The target is Type-1A pilin from Hafnia: MSLNKSVLCLALSLAAFSQCSMAKDGTINFTGSIVESPCVVSRDTQYQDVNLGEVQSSTFVQAKDTSAFKDFNIDLEECNTTTLKNANVTFRGTSDDIDTDLLAVGGEAGAAKGVGIEITDQSGAIVSMNKASSDMSLVNGQNILYFKARYKATKVPVVSGHANAQADFQIAYK

The starting binder is a nanobody, numbered sequentially rather than by an antibody scheme: QVQLVESGGGLVQAGGSLRLSCAASGSISSLPGIGWYRQAPGKQRELVAAILSSGRTIYADSVKGRFTLSRDNAKNTVYLQMNSLKPEDTAVYYCNVPQYLEYWGQGTQVTVSS

Folding the sequences together gives this model.
Amino acid sequence: MSLNKSVLCLALSLAAFSQCSMAKDGTINFTGSIVESPCVVSRDTQYQDVNLGEVQSSTFVQAKDTSAFKDFNIDLEECNTTTLKNANVTFRGTSDDIDTDLLAVGGEAGAAKGVGIEITDQSGAIVSMNKASSDMSLVNGQNILYFKARYKATKVPVVSGHANAQADFQIAYK
Amino acid sequence: QVQLVESGGGLVQAGGSLRLSCAASGSISSLPGIGWYRQAPGKQRELVAAILSSGRTIYADSVKGRFTLSRDNAKNTVYLQMNSLKPEDTAVYYCNVPQYLEYWGQGTQVTVSS
């Protein structure tokens, strides 16, 4: 919201003021940074949807029961491994209230309850929300960071509904 | 533990074809993917192509349209069909599992003469 520069000019001109303030019609803020990044995340994996499918609530008989894994990956391009030869990934998002390793689902009306999303590396080792994964070796050029995701029950009975979530990811090079 | 062994390299004239094989000691469907990498003399190793467990394929720009991946789950083998070979494709070719690139086999030499 711009200052009312016309009011200032009007008040000064009625008193023989010559100071008409420099009004501006708006402000555009340019923000950003110049950083040193060994790799470029591919556009196809920078913004992706992972469909965990429709899972029957009867699949979850007790806490820690899981759905089937679905694979996803983060592709890195133009990697320069002269200095930095490893990467790890942190998935950032809201953790499940019962199991803080899991990504929380829901938050909207009709959302499923009693499940969260577990992310693992290719070996099945848990990549906890908001914590770095294990280091992964890089080669020069293109690289593929492989992950798996699934639903995991935190409390039974699971209440059926939409089980959607969103996480950001951040890559650290070392 | 799954071991990967490369074969199928050789000497070929420019414009020729070769098919490389990556034979696994166990089920390839249990792996997240298999990638082909190459290292030319004096150069760093680079990804050439990969086929993921989902069936998705990834190709380096320098080989798109010329190289084709396929897999045979019954034989636990991934193939790299290399067509329209150029002298710059000369390298030792390796297969490995993407993400955990700590150990490499001996590779298979591909030499493309002009």
């Amino acid at each position: 919201m711009s200052l009312n520069k016309s009011v200032l000019c009007l008040a000064l001109s009625l008193a023989a003021f010559s100071q008409c303030s420099m009004a501006k019609d708006g402000t555009i803020n340019f923000t950003g940074s110049i950083v040193e990044s060994p790799c470029v995340v591919s556009r196809d994996t920078q913004y992706q949807d992972v469909n965990l499918g429709e899972v029957q609530s009867s699949t979850f008989v007790q806490a820690k029961d899981t759905s089937a894994f679905k694979d996803f990956n983060i592709d890195l391009e133009e990697c320069n491994t002269t200095t930095l030869k490893n990467a790890n990934v942190t998935f950032r998002g809201t953790s499940d209230d019962i199991d803080t390793d899991l990504l929380a689902v829901g938050g909207e009306a009709g959302a499923a309850k009693g499940v969260g999303i577990e992310i693992t590396d290719q070996s099945g080792a848990i990549v906890s929300m908001n914590k770095a994964s294990s280091d992964m070796s890089l080669v020069n050029g293109q690289n593929i960071l492989y992950f798996k995701a699934r639903y995991k029950a935190t409390k039974v009975p699971v209440v059926s509904g939409h089980a959607n979530a969103q996480a950001d990811f951040q890559i650290a090079y070392k | 533990q799954v071991q990967l062994v490369e074969s199928g390299g050789g000497l070929v004239q420019a414009g020729g074809s070769l098919r490389l094989s990556c034979a696994a000691s166990g089920s390839i469907s249990s792996l997240p993917g298999i990638g082909w990498y190459r290292q030319a003399p004096g150069k760093q190793r680079e990804l050439v192509a990969a086929i993921l467990s989902s069936g998705r394929t990834i190709y380096a720009d320098s080989v798109k349209g010329r190289f084709t991946l396929s897999r045979d789950n019954a034989k636990n083998t991934v193939y790299l069909q290399m067509n329209s070979l150029k002298p710059e494709d000369t390298a030792v070719y390796y297969c490995n599992v993407p993400q955990y690139l700590e150990y490499w086999g001996q590779g298979t030499q591909v030499t493309v003469s002009s």

The site combines pilin strands, carrying D71, N73, D75, D121, I144, Y146 and K148, with loops around Q122 and from D135 to Q142. Initially, the binder's CDR1 rests on target Q122 and Y146, CDR2 reaches the acidic patch at target D71 and D75, and CDR3 pairs its backbone with target S137. The framework covers target V139 and its neighbors.

All structures and outcomes here are computed predictions, and no binding has been measured. Each mutation is made on the working design, the best so far, and is carried forward only if it improves on it.

Changing L to D at position 52, in CDR2, gives a predicted gain. Leucine only grazes target N73 and I144, whereas aspartate sits against target Y146, and binder L101 picks up a contact with target S137. A short, polar side chain may settle better here. D52 enters the working design.

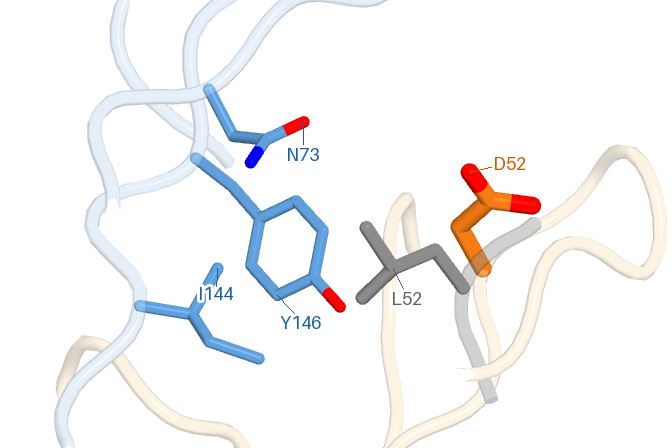
L to D at position 52, with the old side chain in gray, the new one in orange, and target N73, I144 and Y146 in blue. Here and below, any dashes link polar atoms that lie close in one sampled model; a bond that most other predictions lack is treated as absent in the text.

With I to R at position 58, also in CDR2, predicted affinity is about the same. Arginine keeps isoleucine's contact with target I144 and adds a hydrogen bond to target N73 and a salt bridge to target D75. The cost of stripping water from these groups may cancel the benefit, and I58 stays.

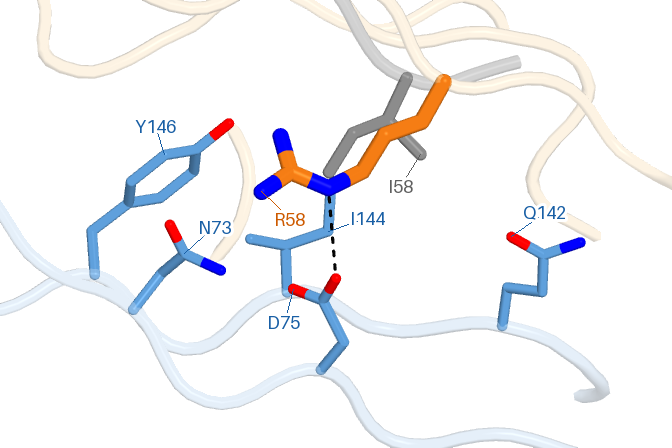
I to R at position 58, beside target N73, D75 and I144.

In CDR3, L to Q at position 101 is expected to hurt. Leucine lies against target S137, while glutamine cannot be placed reliably. Losing nonpolar contact is a plausible cause, though an uncertain one.

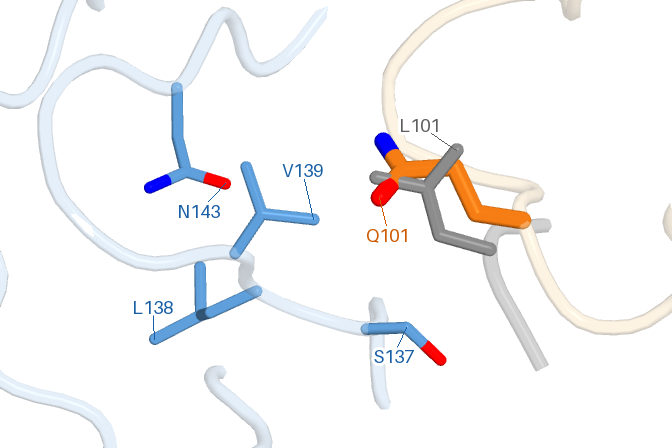
L to Q at position 101, with target S137, L138 and V139.

Next door, E to T at position 102 makes no clear difference in silico. Glutamate only brushes target N86 and S137, and threonine only the latter, so little seems to depend on this side chain.

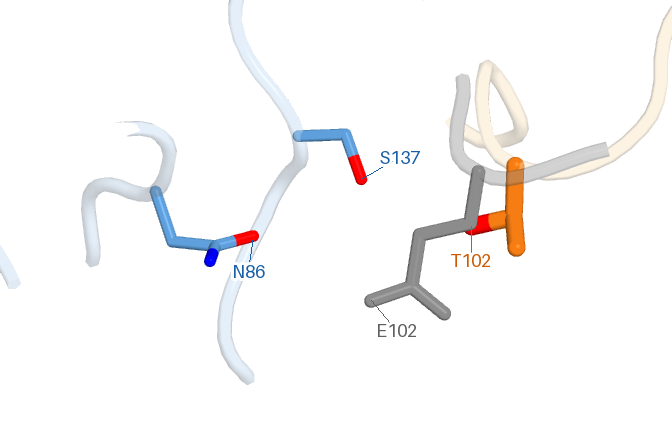
E to T at position 102, near target N86 and S137.

The design with P to R at position 32, in CDR1, underperforms in silico. Proline rests on target Q122 and Y146. Arginine keeps the first, gives up the second and forms a salt bridge with target D71. New backbone hydrogen bonds appear, but binder S53 and R56 lose hydrogen bonds to target D71 and N73, respectively. The long, charged side chain may disturb CDR2 more than it contributes.

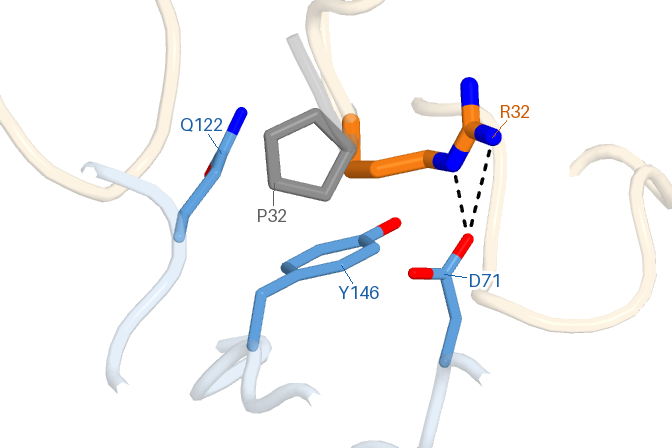
P to R at position 32, with target D71, Q122 and Y146.

Mutating P to R at position 98 brings a large predicted loss. This CDR3 proline lies against target Y146, and the arginine has no dependable modelled position. Proline's compact, rigid ring may both fit the space and hold the loop in shape.

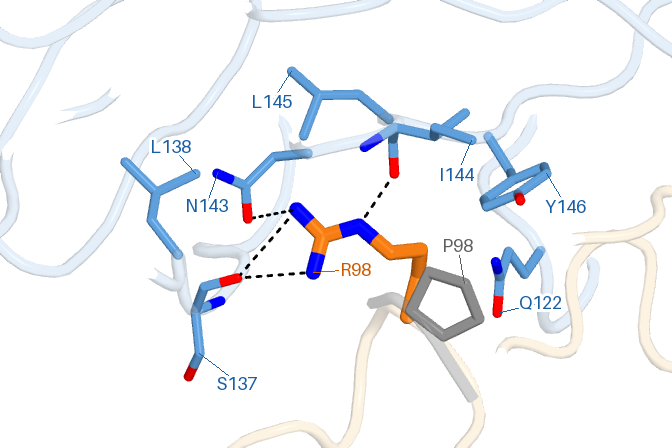
P to R at position 98, among target Q122, S137, I144 and Y146.

Predicted affinity is lower with I to V at position 51, in CDR2. Both residues scarcely reach target Y146, so the contacts do not explain the loss.

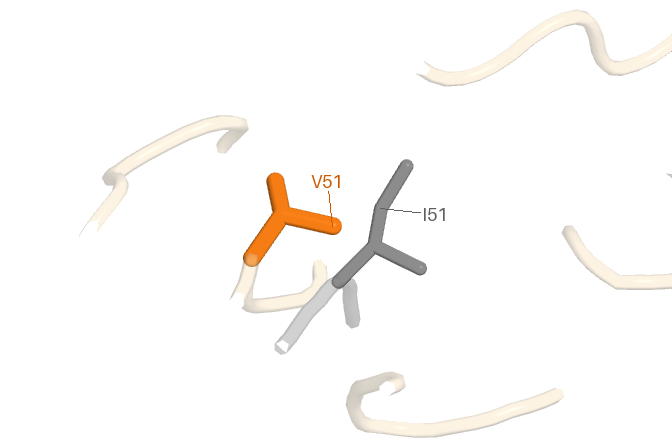
I to V at position 51, with no target residue close enough to draw.

Replacing leucine with a small residue, L to A at position 101, gives a predicted loss. Leucine's contact with target S137 gives way to an uncertain placement. Together with the glutamine result, this suggests that both size and nonpolar character matter here.

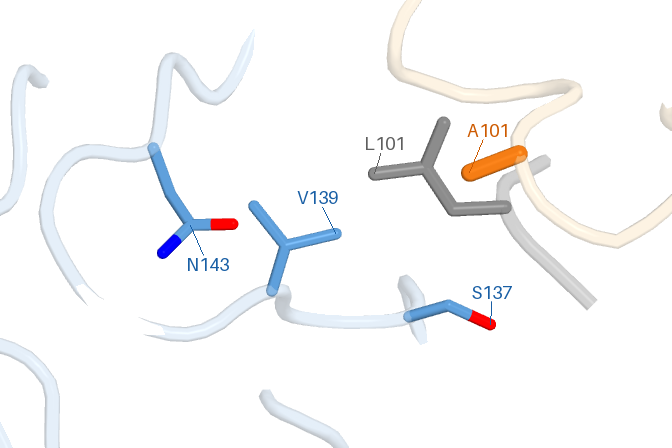
L to A at position 101, with target S137, V139 and N143.

P to L at position 32 is expected to help greatly. Leucine keeps the contact with target Q122 and leaves target Y146. The backbone of binder L31 gains a hydrogen bond to target K148, and binder D52 moves against target D71 despite their like charges, while binder R56 loses its bond to target N73. Removing proline may free CDR1 to adjust, but arginine's result suggests that the replacement matters too. L32 joins the working design.

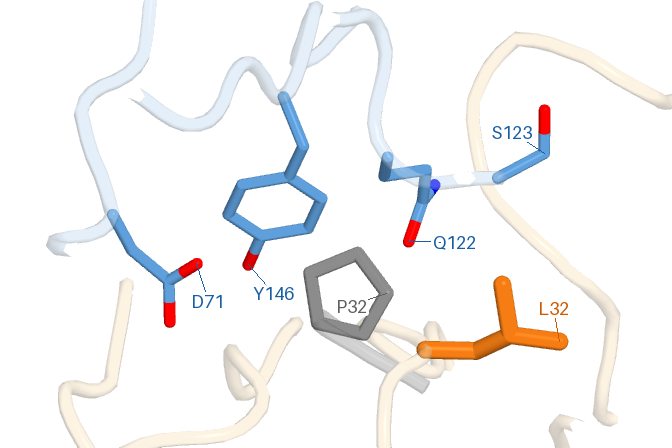
P to L at position 32, near target D71, Q122 and Y146.

For Q to Y at position 99, in CDR3, predicted affinity is far lower. Glutamine hydrogen-bonds to target Q122 and the backbone of target Y146, while its own backbone pairs with target S137. Tyrosine trades these bonds for one to target D121, and binder L31 and S53 lose theirs to target K148. The bulky ring probably pushes the loop out of register.

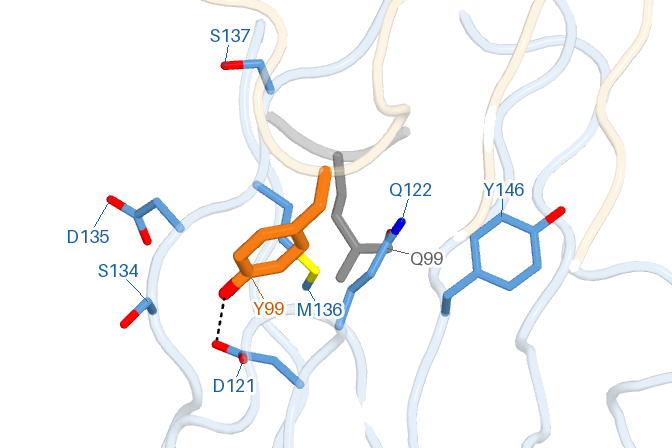
Q to Y at position 99, with target D121, Q122, M136 and S137.

A to V at position 50, in CDR2, produces a large predicted loss. Alanine touches target Y146, and valine adds target I144. Binder L32 also gains contacts, but binder L31 and S53 lose their hydrogen bonds to target K148. Extra bulk here seems to shift the neighboring loops.

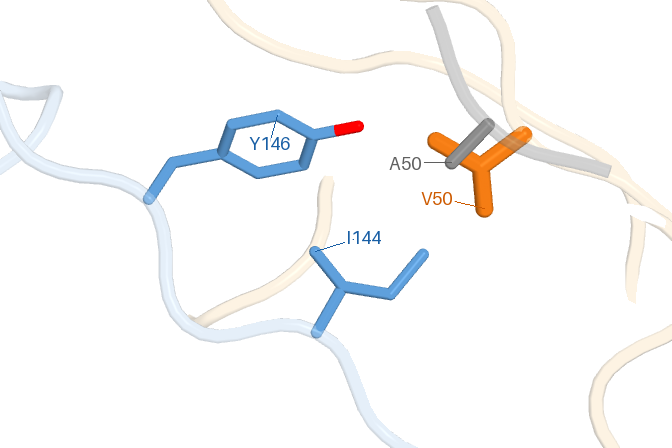
A to V at position 50, facing target I144 and Y146.

A to L at position 50 also underperforms the working design in silico, though less severely. Leucine contacts target I144 instead of Y146, and the backbones of binder L31 and G33 lose their bonds to target K148 and Q122. Both results suggest limited room, with valine's branch close to the backbone perhaps especially awkward.

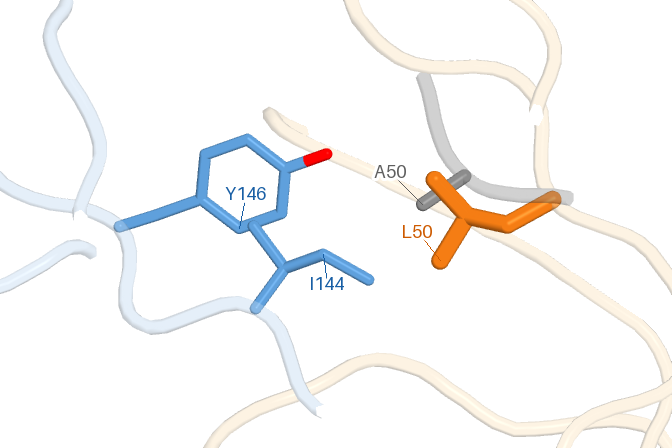
A to L at position 50, facing target I144 and Y146.

S to Q at position 54 leaves predicted affinity essentially level. This CDR2 serine bonds to target D71 through its backbone, whereas glutamine leans on that residue and bonds to the backbone of target F69. It looks like an even trade, and S54 stays.

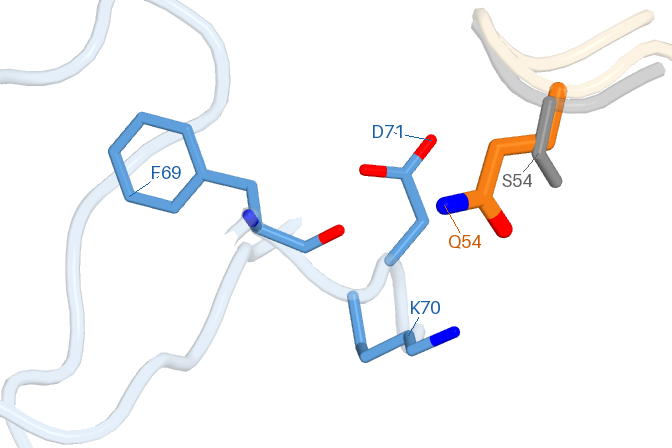
S to Q at position 54, alongside target F69, K70 and D71.

The design with Q to G at position 99 outperforms the working design in silico. Glutamine's contacts with target Q122, M136, L145 and Y146 disappear, but glycine keeps the backbone pairing with target S137 and adds another hydrogen bond to it. Close backbone approach may matter more than side-chain contact, which also fits the loss with tyrosine. G99 is carried forward.

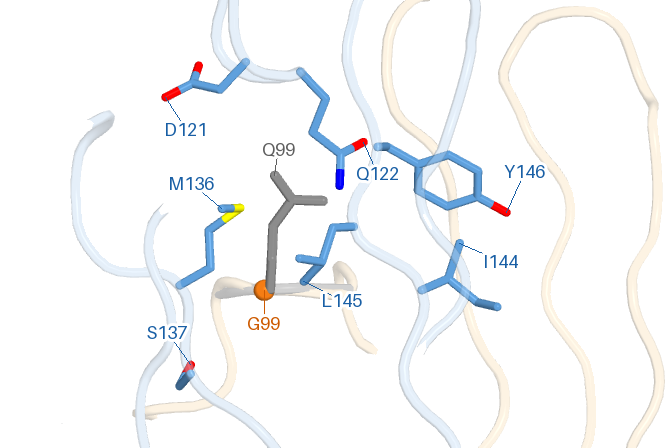
Q to G at position 99, with target Q122, M136, S137 and Y146.

E to V at position 102 is predicted to be neutral. Both side chains only skim target S137, and as with threonine, removing the charge seems to matter little.

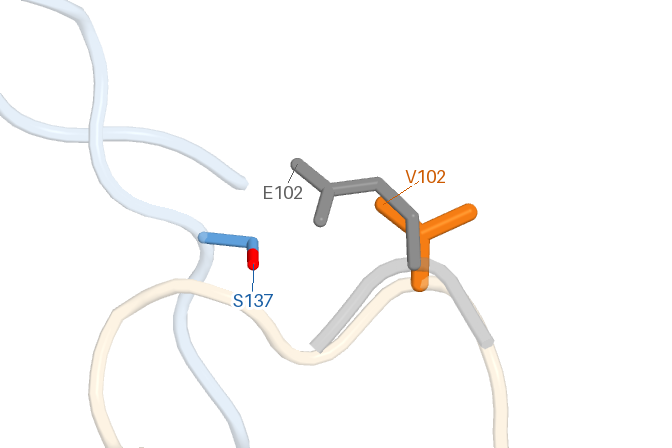
E to V at position 102, near target S137.

D to I at position 52 is expected to hurt badly. Isoleucine touches target D71 and Y146 just as aspartate does, and it removes the apparent charge conflict, so the contacts offer no explanation. Since aspartate also beats leucine, the position may prefer something small and polar.

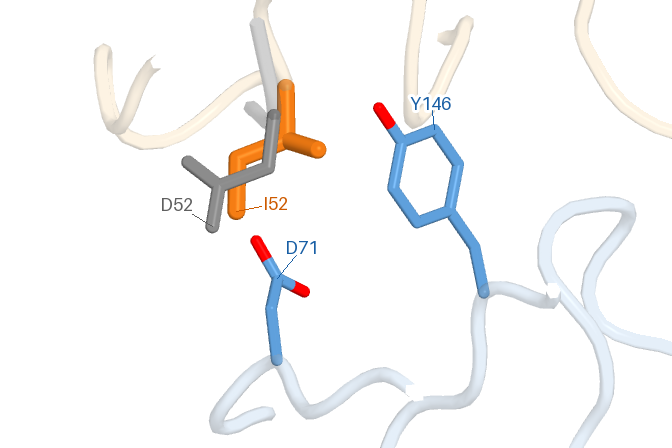
D to I at position 52, with target D71 and Y146.

Changing V to H at position 97, in CDR3, lowers predicted affinity. Neither residue does more than graze target Q122, but binder S53 loses its backbone bond to target D71. The larger ring may act indirectly, by shifting the binder's loops.

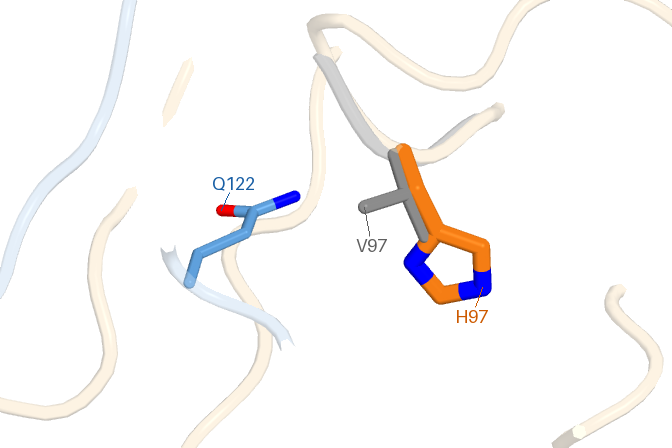
V to H at position 97, near target Q122.

The best design overall combines P to L at position 32, L to D at position 52 and Q to G at position 99. It far outperforms the starting nanobody in silico, with a confidently predicted interface.

Its sequence is: QVQLVESGGGLVQAGGSLRLSCAASGSISSLLGIGWYRQAPGKQRELVAAIDSSGRTIYADSVKGRFTLSRDNAKNTVYLQMNSLKPEDTAVYYCNVPGYLEYWGQGTQVTVSS

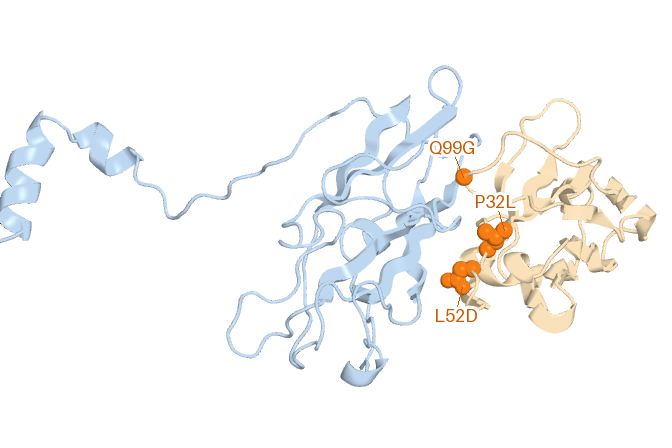
The whole final complex, with the target in pale blue, the binder in pale orange and the side chains that differ from the start as orange spheres.

Against this pilin, the predictions favor a binder that brings its loop backbones close to the surface. In CDR3, that means a compact P98 on target Y146, a minimal G99 paired with target S137, and a large, nonpolar L101 on target S137 and L138. In CDR1, an uncharged L32 on target Q122 accompanies a neighboring backbone bond to target K148. In CDR2, a small A50 and a short, polar D52 are preferred, with S53 and S54 bonding to target D71.

Binder Y100 also bonds to target D121, framework Y37 and W104 cover target V139, and framework L47 rests on target Q142 and I144, though no mutation tests these positions. Binder positions 54, 58 and 102 tolerate the replacements tried, while I51 and V97 are best kept despite their scant contact.

The predictions disfavor arginine at binder positions 32 and 98, added bulk at 50 and 99, branched nonpolar side chains at 52, and small or polar ones at 101. Extra side-chain contacts, even salt bridges, are not expected to help when they cost hydrogen bonds elsewhere in the interface.